# Fitting a minibinder to a four-helix bundle protein

A phenylalanine on one helix is the landmark of this site on a four-helix bundle protein from Gemmatimonadota, with tyrosines and charged side chains nearby. The binder, 87 residues long, meets it with its second and third helices. All structures and binding effects here are model predictions, not experimental findings.

Target: MGLRCLPMSSGLRDLRVWQEAVALAADVVRAVRPSIRRETKVVSDAIMTTALSVASHIADGFARPSAAEQRESYLAAKRALLRLESEMAVARQAELFPAGSFGDITARGGQVSRLLTGYLVYLDRQITERDGAGPSPTPSTPPNVTTRDSARVPA

Starting binder: SEEVARLRARQTTVLAEAQRLFAQLEREASPTEAEDLRSFARANIGLWRSRIARGEISDEEGARQILQMMEDLRRSLREALERVRAR

Folding the sequences together gives this model.
Amino acid sequence: MGLRCLPMSSGLRDLRVWQEAVALAADVVRAVRPSIRRETKVVSDAIMTTALSVASHIADGFARPSAAEQRESYLAAKRALLRLESEMAVARQAELFPAGSFGDITARGGQVSRLLTGYLVYLDRQITERDGAGPSPTPSTPPNVTTRDSARVPA
Amino acid sequence: SEEVARLRARQTTVLAEAQRLFAQLEREASPTEAEDLRSFARANIGLWRSRIARGEISDEEGARQILQMMEDLRRSLREALERVRAR
Repeated sequence: MGLRCLPMSSGLRDLRVWQEAVALAADVVRAVRPSIRRETKVVSDAIMTTALSVASHIADGFARPSAAEQRESYLAAKRALLRLESEMAVARQAELFPAGSFGDITARGGQVSRLLTGYLVYLDRQITERDGAGPSPTPSTPPNVTTRDSARVPA
Repeated sequence: SEEVARLRARQTTVLAEAQRLFAQLEREASPTEAEDLRSFARANIGLWRSRIARGEISDEEGARQILQMMEDLRRSLREALERVRAR
């Protein structure tokens, strides 16, 4: 049964950065769950929660109607990804999980980061081009200086 | 309202144009050319088509914002297609 056969939100499932973020979170859960015990629980829960939030921020942003709102959510996803990297570094330094537990997770995290950066650059470009076109100047002016004149202001 | 209806009619036009450009780009680009834009376009076009098919209604501001995103994508797809054709 392929992904195309499932009843799901059209669009989000085609978004490469979301697909990679879901795969990243799944990799993290698989790496962490065999070693969940009392002494690893705080770090295990943090790592899994943060990994899930990367995908969640992407999904939330994808449905937003404006580039600015999407940008905010994708920035949140990028921050969550950096937090995940920091939490995994703590786990490695503290030797909480067997050596190699986070195998290729770093490489997939890099791919998610690259894709997020690409979408942020795209969104920033759209926002900048719209601001360059700008709305018409308003005609109103302060009472003592420009109240009676049409407003014309350089960008 | 009349303004929302006008915006939705324009969305339909711009979305159809974006779909046509996307289809041309998909046929003419090599697998790696504009890869991220093509993924972004496929996802957004899919979302917008699904919302229209479901009869989703936006308020006037939301409809304007969605139209702007459609126009942005159409422009980006046109630019990408021009680059592919120029190589």

Every swap is made in the binder and judged against the working design, the best one so far.

## S39E and Q65N

Problem: What do S39E in helix 2 and Q65N in helix 3 do together?

Solution: They are expected to hurt badly. S39 hydrogen-bonds to the backbone of target D14 and R16, while Q65 rests against target P65 and S66. The variant has no reliable placement, and neither swap can be singled out.

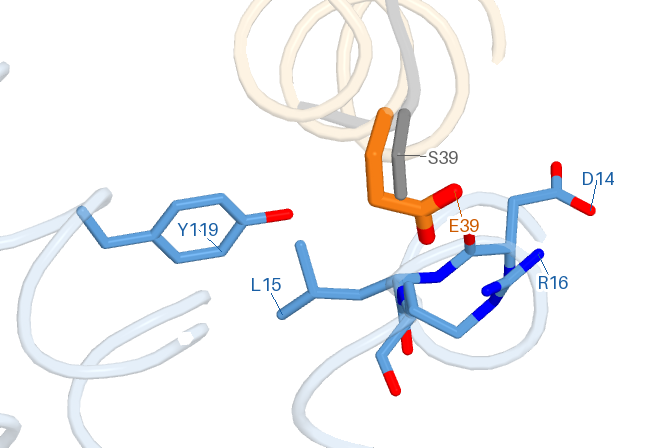
S39E overlaid on the earlier pose, with the old side chain gray, the new one orange and target D14, L15, R16 and Y119 blue. The close-ups each come from a single predicted structure, whose polar contacts are dashed; the discussion ignores those that don't recur across predictions.

## R51H and R75F

Problem: How does the binder fare with R51H in helix 2 and R75F in helix 3?

Solution: It is predicted to bind far more weakly. R51 hydrogen-bonds to the target's A63 backbone; R75 bonds to target Q126 and forms a salt bridge with E129. Both replacements lack arginine's reach and dependable charge, which may explain why no convincing pose emerges.

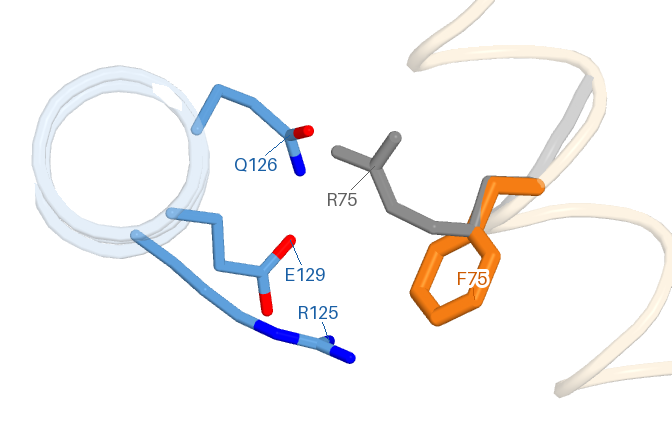
R75F overlaid on the earlier pose, near target R125, Q126 and E129.

## S76Y

Problem: What follows from S76Y in helix 3?

Solution: Much weaker binding is predicted. S76 hydrogen-bonds to target Q126, and with tyrosine the complex cannot be modelled confidently. The ring probably needs more room than this spot offers.

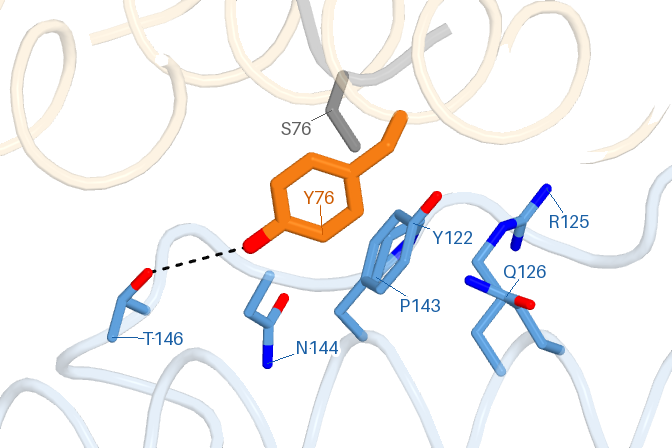
S76Y with target Y122, R125, Q126 and P143.

## A34F and M69Q

Problem: What happens with A34F in a loop and M69Q in helix 3?

Solution: The pair is expected to help greatly and gives the new working design. M69 lies against target P65, S66 and Q70, whereas Q69 hydrogen-bonds to the backbone of R64 and P65. Position 34 makes no lasting contact either way, and binder E35 loses its salt bridge to target R16. An amide plausibly suits the exposed loop backbone, though neither swap is tested alone.

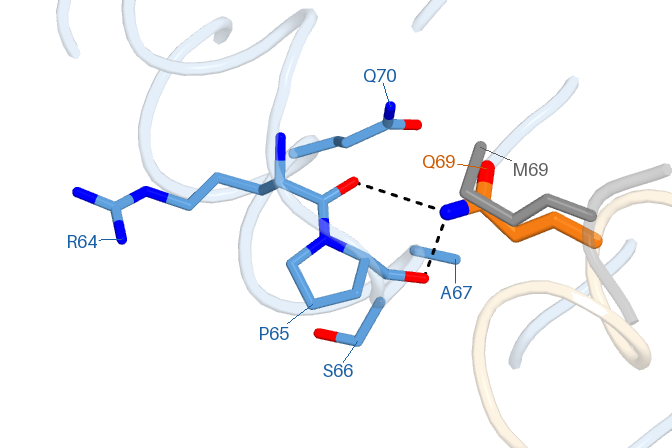
M69Q with target R64, P65, S66 and Q70.

## S50L

Problem: What is the effect of S50L in helix 2?

Solution: It is expected to hurt considerably. In the working design S50 has no persistent target contact, and leucine finds none. The binder shifts and its E35 regains target R16, but the contacts do not explain the decline.

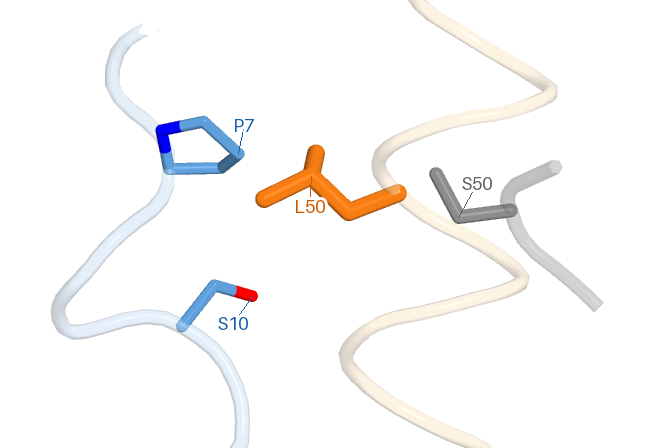
S50L with target P7 and S10.

## G46T

Problem: Does G46T in helix 2 change anything?

Solution: Predicted binding stays about the same. G46 grazes target S10 and G11; threonine sits against G11 and hydrogen-bonds to D14. The pose moves, and binder S50 bonds to target S10. These extra contacts bring no clear benefit, so glycine stays.

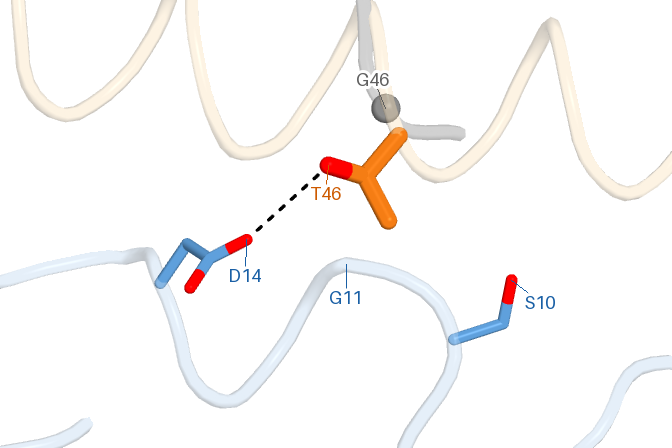
G46T with target S10, G11 and D14.

## S39Q

Problem: How does S39Q in helix 2 compare?

Solution: It is expected to make little difference and is not kept. In a shifted pose, glutamine preserves serine's hydrogen bond to the target's R16 backbone and also leans on that residue. The bond may matter more than side-chain length.

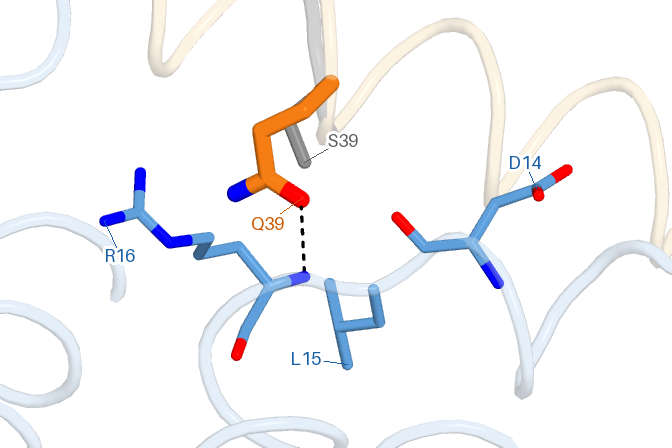
S39Q with target D14, L15 and R16, the old binder overlaid on the new pose.

## L47V

Problem: What does L47V do in helix 2?

Solution: The design is predicted to bind much more weakly. Leucine packs against target F62; valine touches both F62 and G11 as the binder moves. Binder E35, A43 and the L73 backbone gain contacts with target R16, G11 and Y122, respectively. Perhaps the shorter side chain reaches F62 only from a poorer pose.

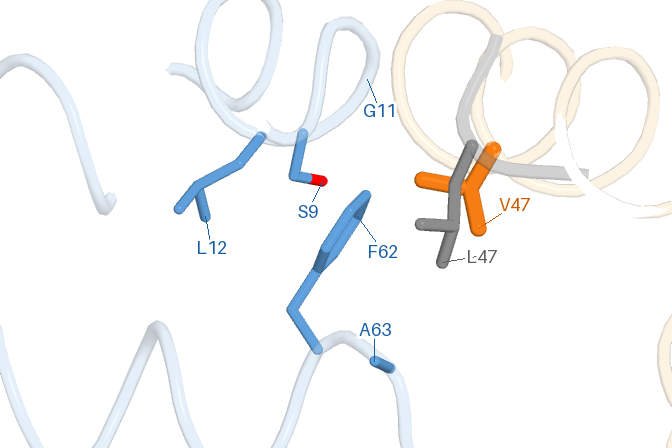
L47V with target G11, F62 and A63.

## L47K

Problem: What does L47K do at the same position?

Solution: This design is predicted to bind more tightly and becomes the working design. Lysine retains leucine's packing against target F62 and adds a hydrogen bond to its backbone. Its long carbon chain can cover the ring while the amine reaches a carbonyl, a likely advantage over both leucine and valine.

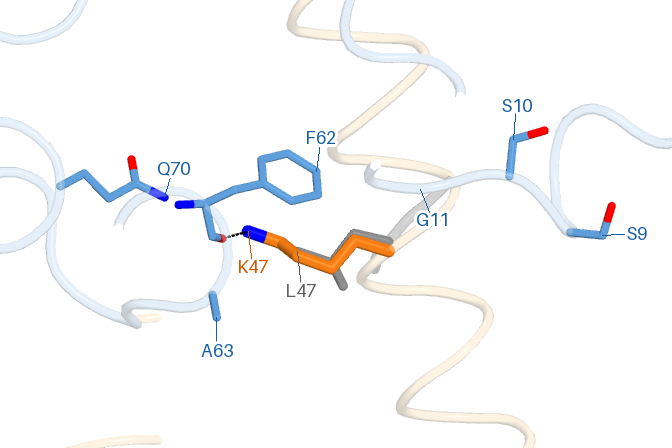
L47K with target G11, F62 and A63.

## S76Y with K47 present

Problem: How does S76Y fare now that the binder carries F34, K47 and Q69?

Solution: It is again expected to hurt badly. Tyrosine trades serine's hydrogen bond to target Q126 for packing against Y122, R125 and Q126, and the binder shifts. Binder D72 gains a bond to Q126, but R75 approaches the like-charged target R125. Binder D36, N44 and Q65 lose target R114, Y119 and P65, respectively, suggesting that the ring dislodges the wider interface.

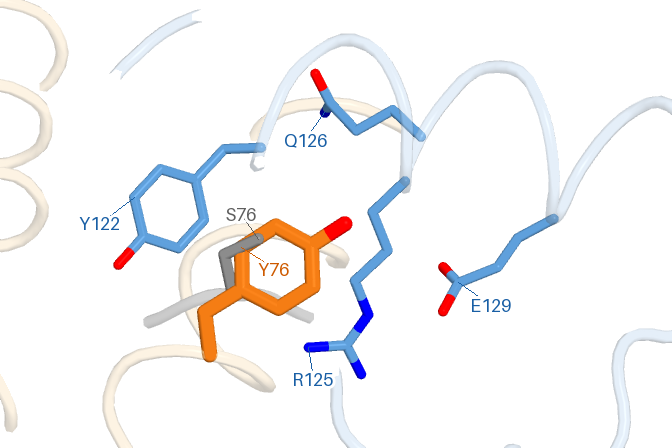
S76Y with target Y122, R125, Q126 and E129.

## E35Q and R49W

Problem: What comes of E35Q and R49W, both in helix 2?

Solution: Far weaker binding is predicted. In this working design E35 forms a salt bridge with target R16, which neutral glutamine cannot do, while R49 has no stable target contact. The variant's placement is uncertain, and either swap could be responsible.

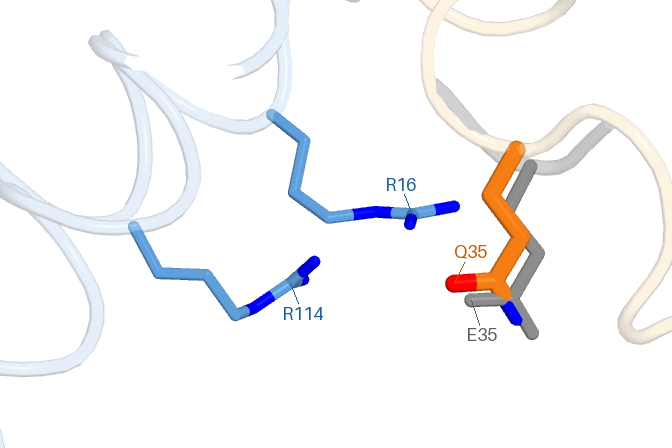
E35Q overlaid on the earlier pose, near target R16 and R114.

## N44F and S76L

Problem: How do N44F in helix 2 and S76L in helix 3 perform?

Solution: Together they are expected to hurt severely. N44 hydrogen-bonds to target Y119, and S76 to target Q126. Neither bulky, nonpolar replacement can supply such a bond, a possible reason that no trustworthy pose results.

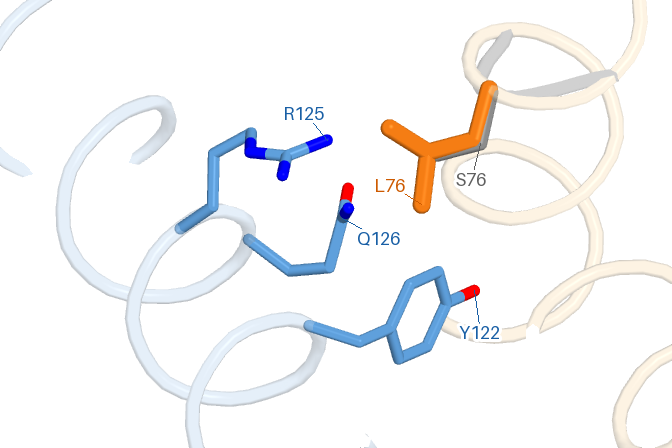
S76L overlaid on the earlier pose, near target Y122, R125 and Q126.

## R42Q and D72E

Problem: What about R42Q in helix 2 with D72E in helix 3?

Solution: The design is predicted to bind more weakly. Position 42 still touches target D14. D72 rests on target Q126 and pairs with R130; the longer E72 touches Y122 and Q126 and pairs with R125, close to the like-charged E129.

In the shifted pose, binder D36 and E61 gain salt bridges to target R16 and R130, but binder N44, Q68 and R75 lose their contacts with Y119, R130 and Q126, respectively. The rearrangement may cost more than it returns.

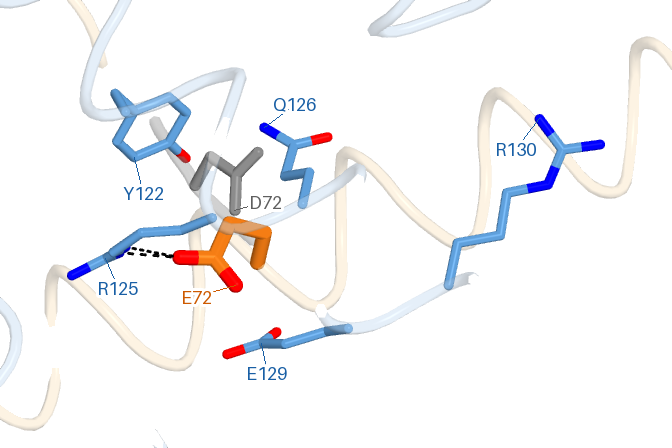
D72E with target Y122, R125, Q126, E129 and R130.

## R49L and Q65K

Problem: How does R49L in helix 2 combine with Q65K in helix 3?

Solution: The combination is expected to hurt. L49 just brushes target L6, where arginine had no lasting partner, and K65 lies against target P65 and S66 as glutamine did. The pose shifts and binder N44 loses its bond to target Y119, which may account for the decline.

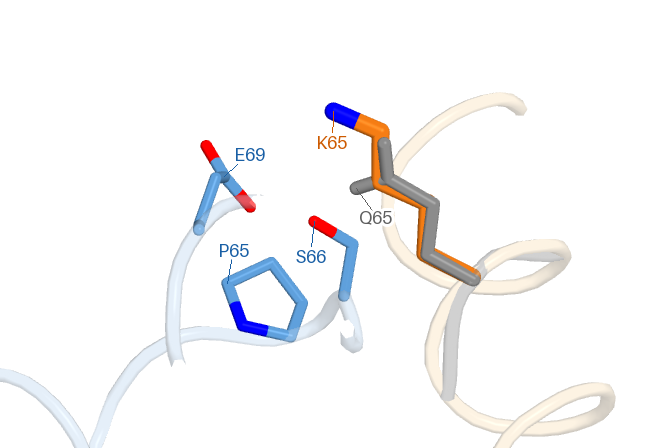
Q65K with target P65, S66 and E69, the old binder overlaid on the new pose.

## F40I and G46A

Problem: What do F40I and G46A do in helix 2?

Solution: Tighter binding is predicted, and both are kept. Isoleucine holds phenylalanine's contacts with target Y119 and Y122 but gives up G118. A46 lightly touches target G11 and D14, where glycine grazed S10 and G11, and binder N44 gains packing against target F62. Isoleucine may allow a closer fit and alanine may steady the helix, but their contributions cannot be separated.

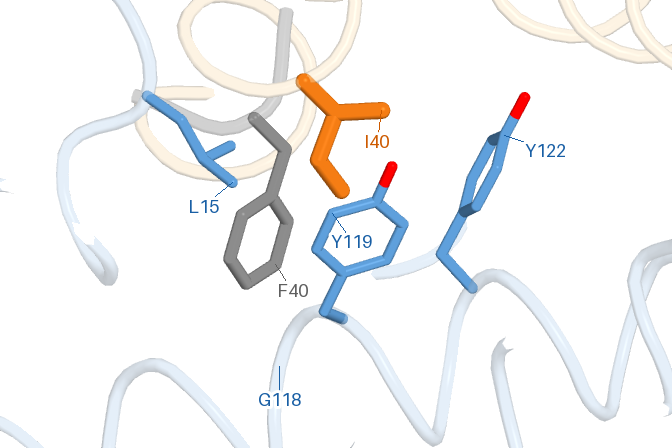
F40I with target L15, G118, Y119 and Y122.

## What this target wants

The best design overall carries A34F, F40I, G46A, L47K and M69Q. It has a confidently modelled interface and is predicted to bind far more tightly than the start.

Final binder: SEEVARLRARQTTVLAEAQRLFAQLEREASPTEFEDLRSIARANIAKWRSRIARGEISDEEGARQILQQMEDLRRSLREALERVRAR

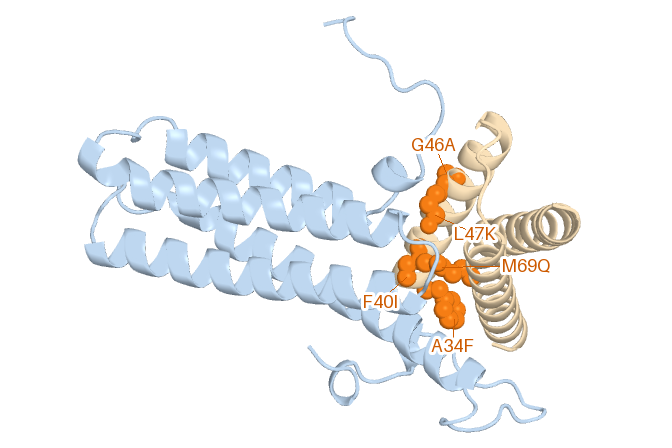
The final complex, with the target pale blue, the binder pale orange and the changed side chains as orange spheres.

On helix 2, the predictions favor nonpolar L37 and I40 against the target's tyrosines, and small A43 against target D14, L15 and F62. Polar residues complete this face: serine or glutamine at 39 for the target's R16 backbone, N44 for its Y119, and long K47 and R51 for its F62 and A63 backbone.

On helix 3, they favor Q65 and I66 against target P65, with Q69 bonding to that loop's backbone. Binder D72, R75 and E79 complement the charges of target R130, E129 and R125, respectively, while small, polar S76 bonds to target Q126.

The predictions argue against bulk at binder position 76, valine at 47 and leucine at 50. They also caution against counting on added contacts when a swap moves the binder and breaks existing bonds, notably the one from binder N44 to target Y119.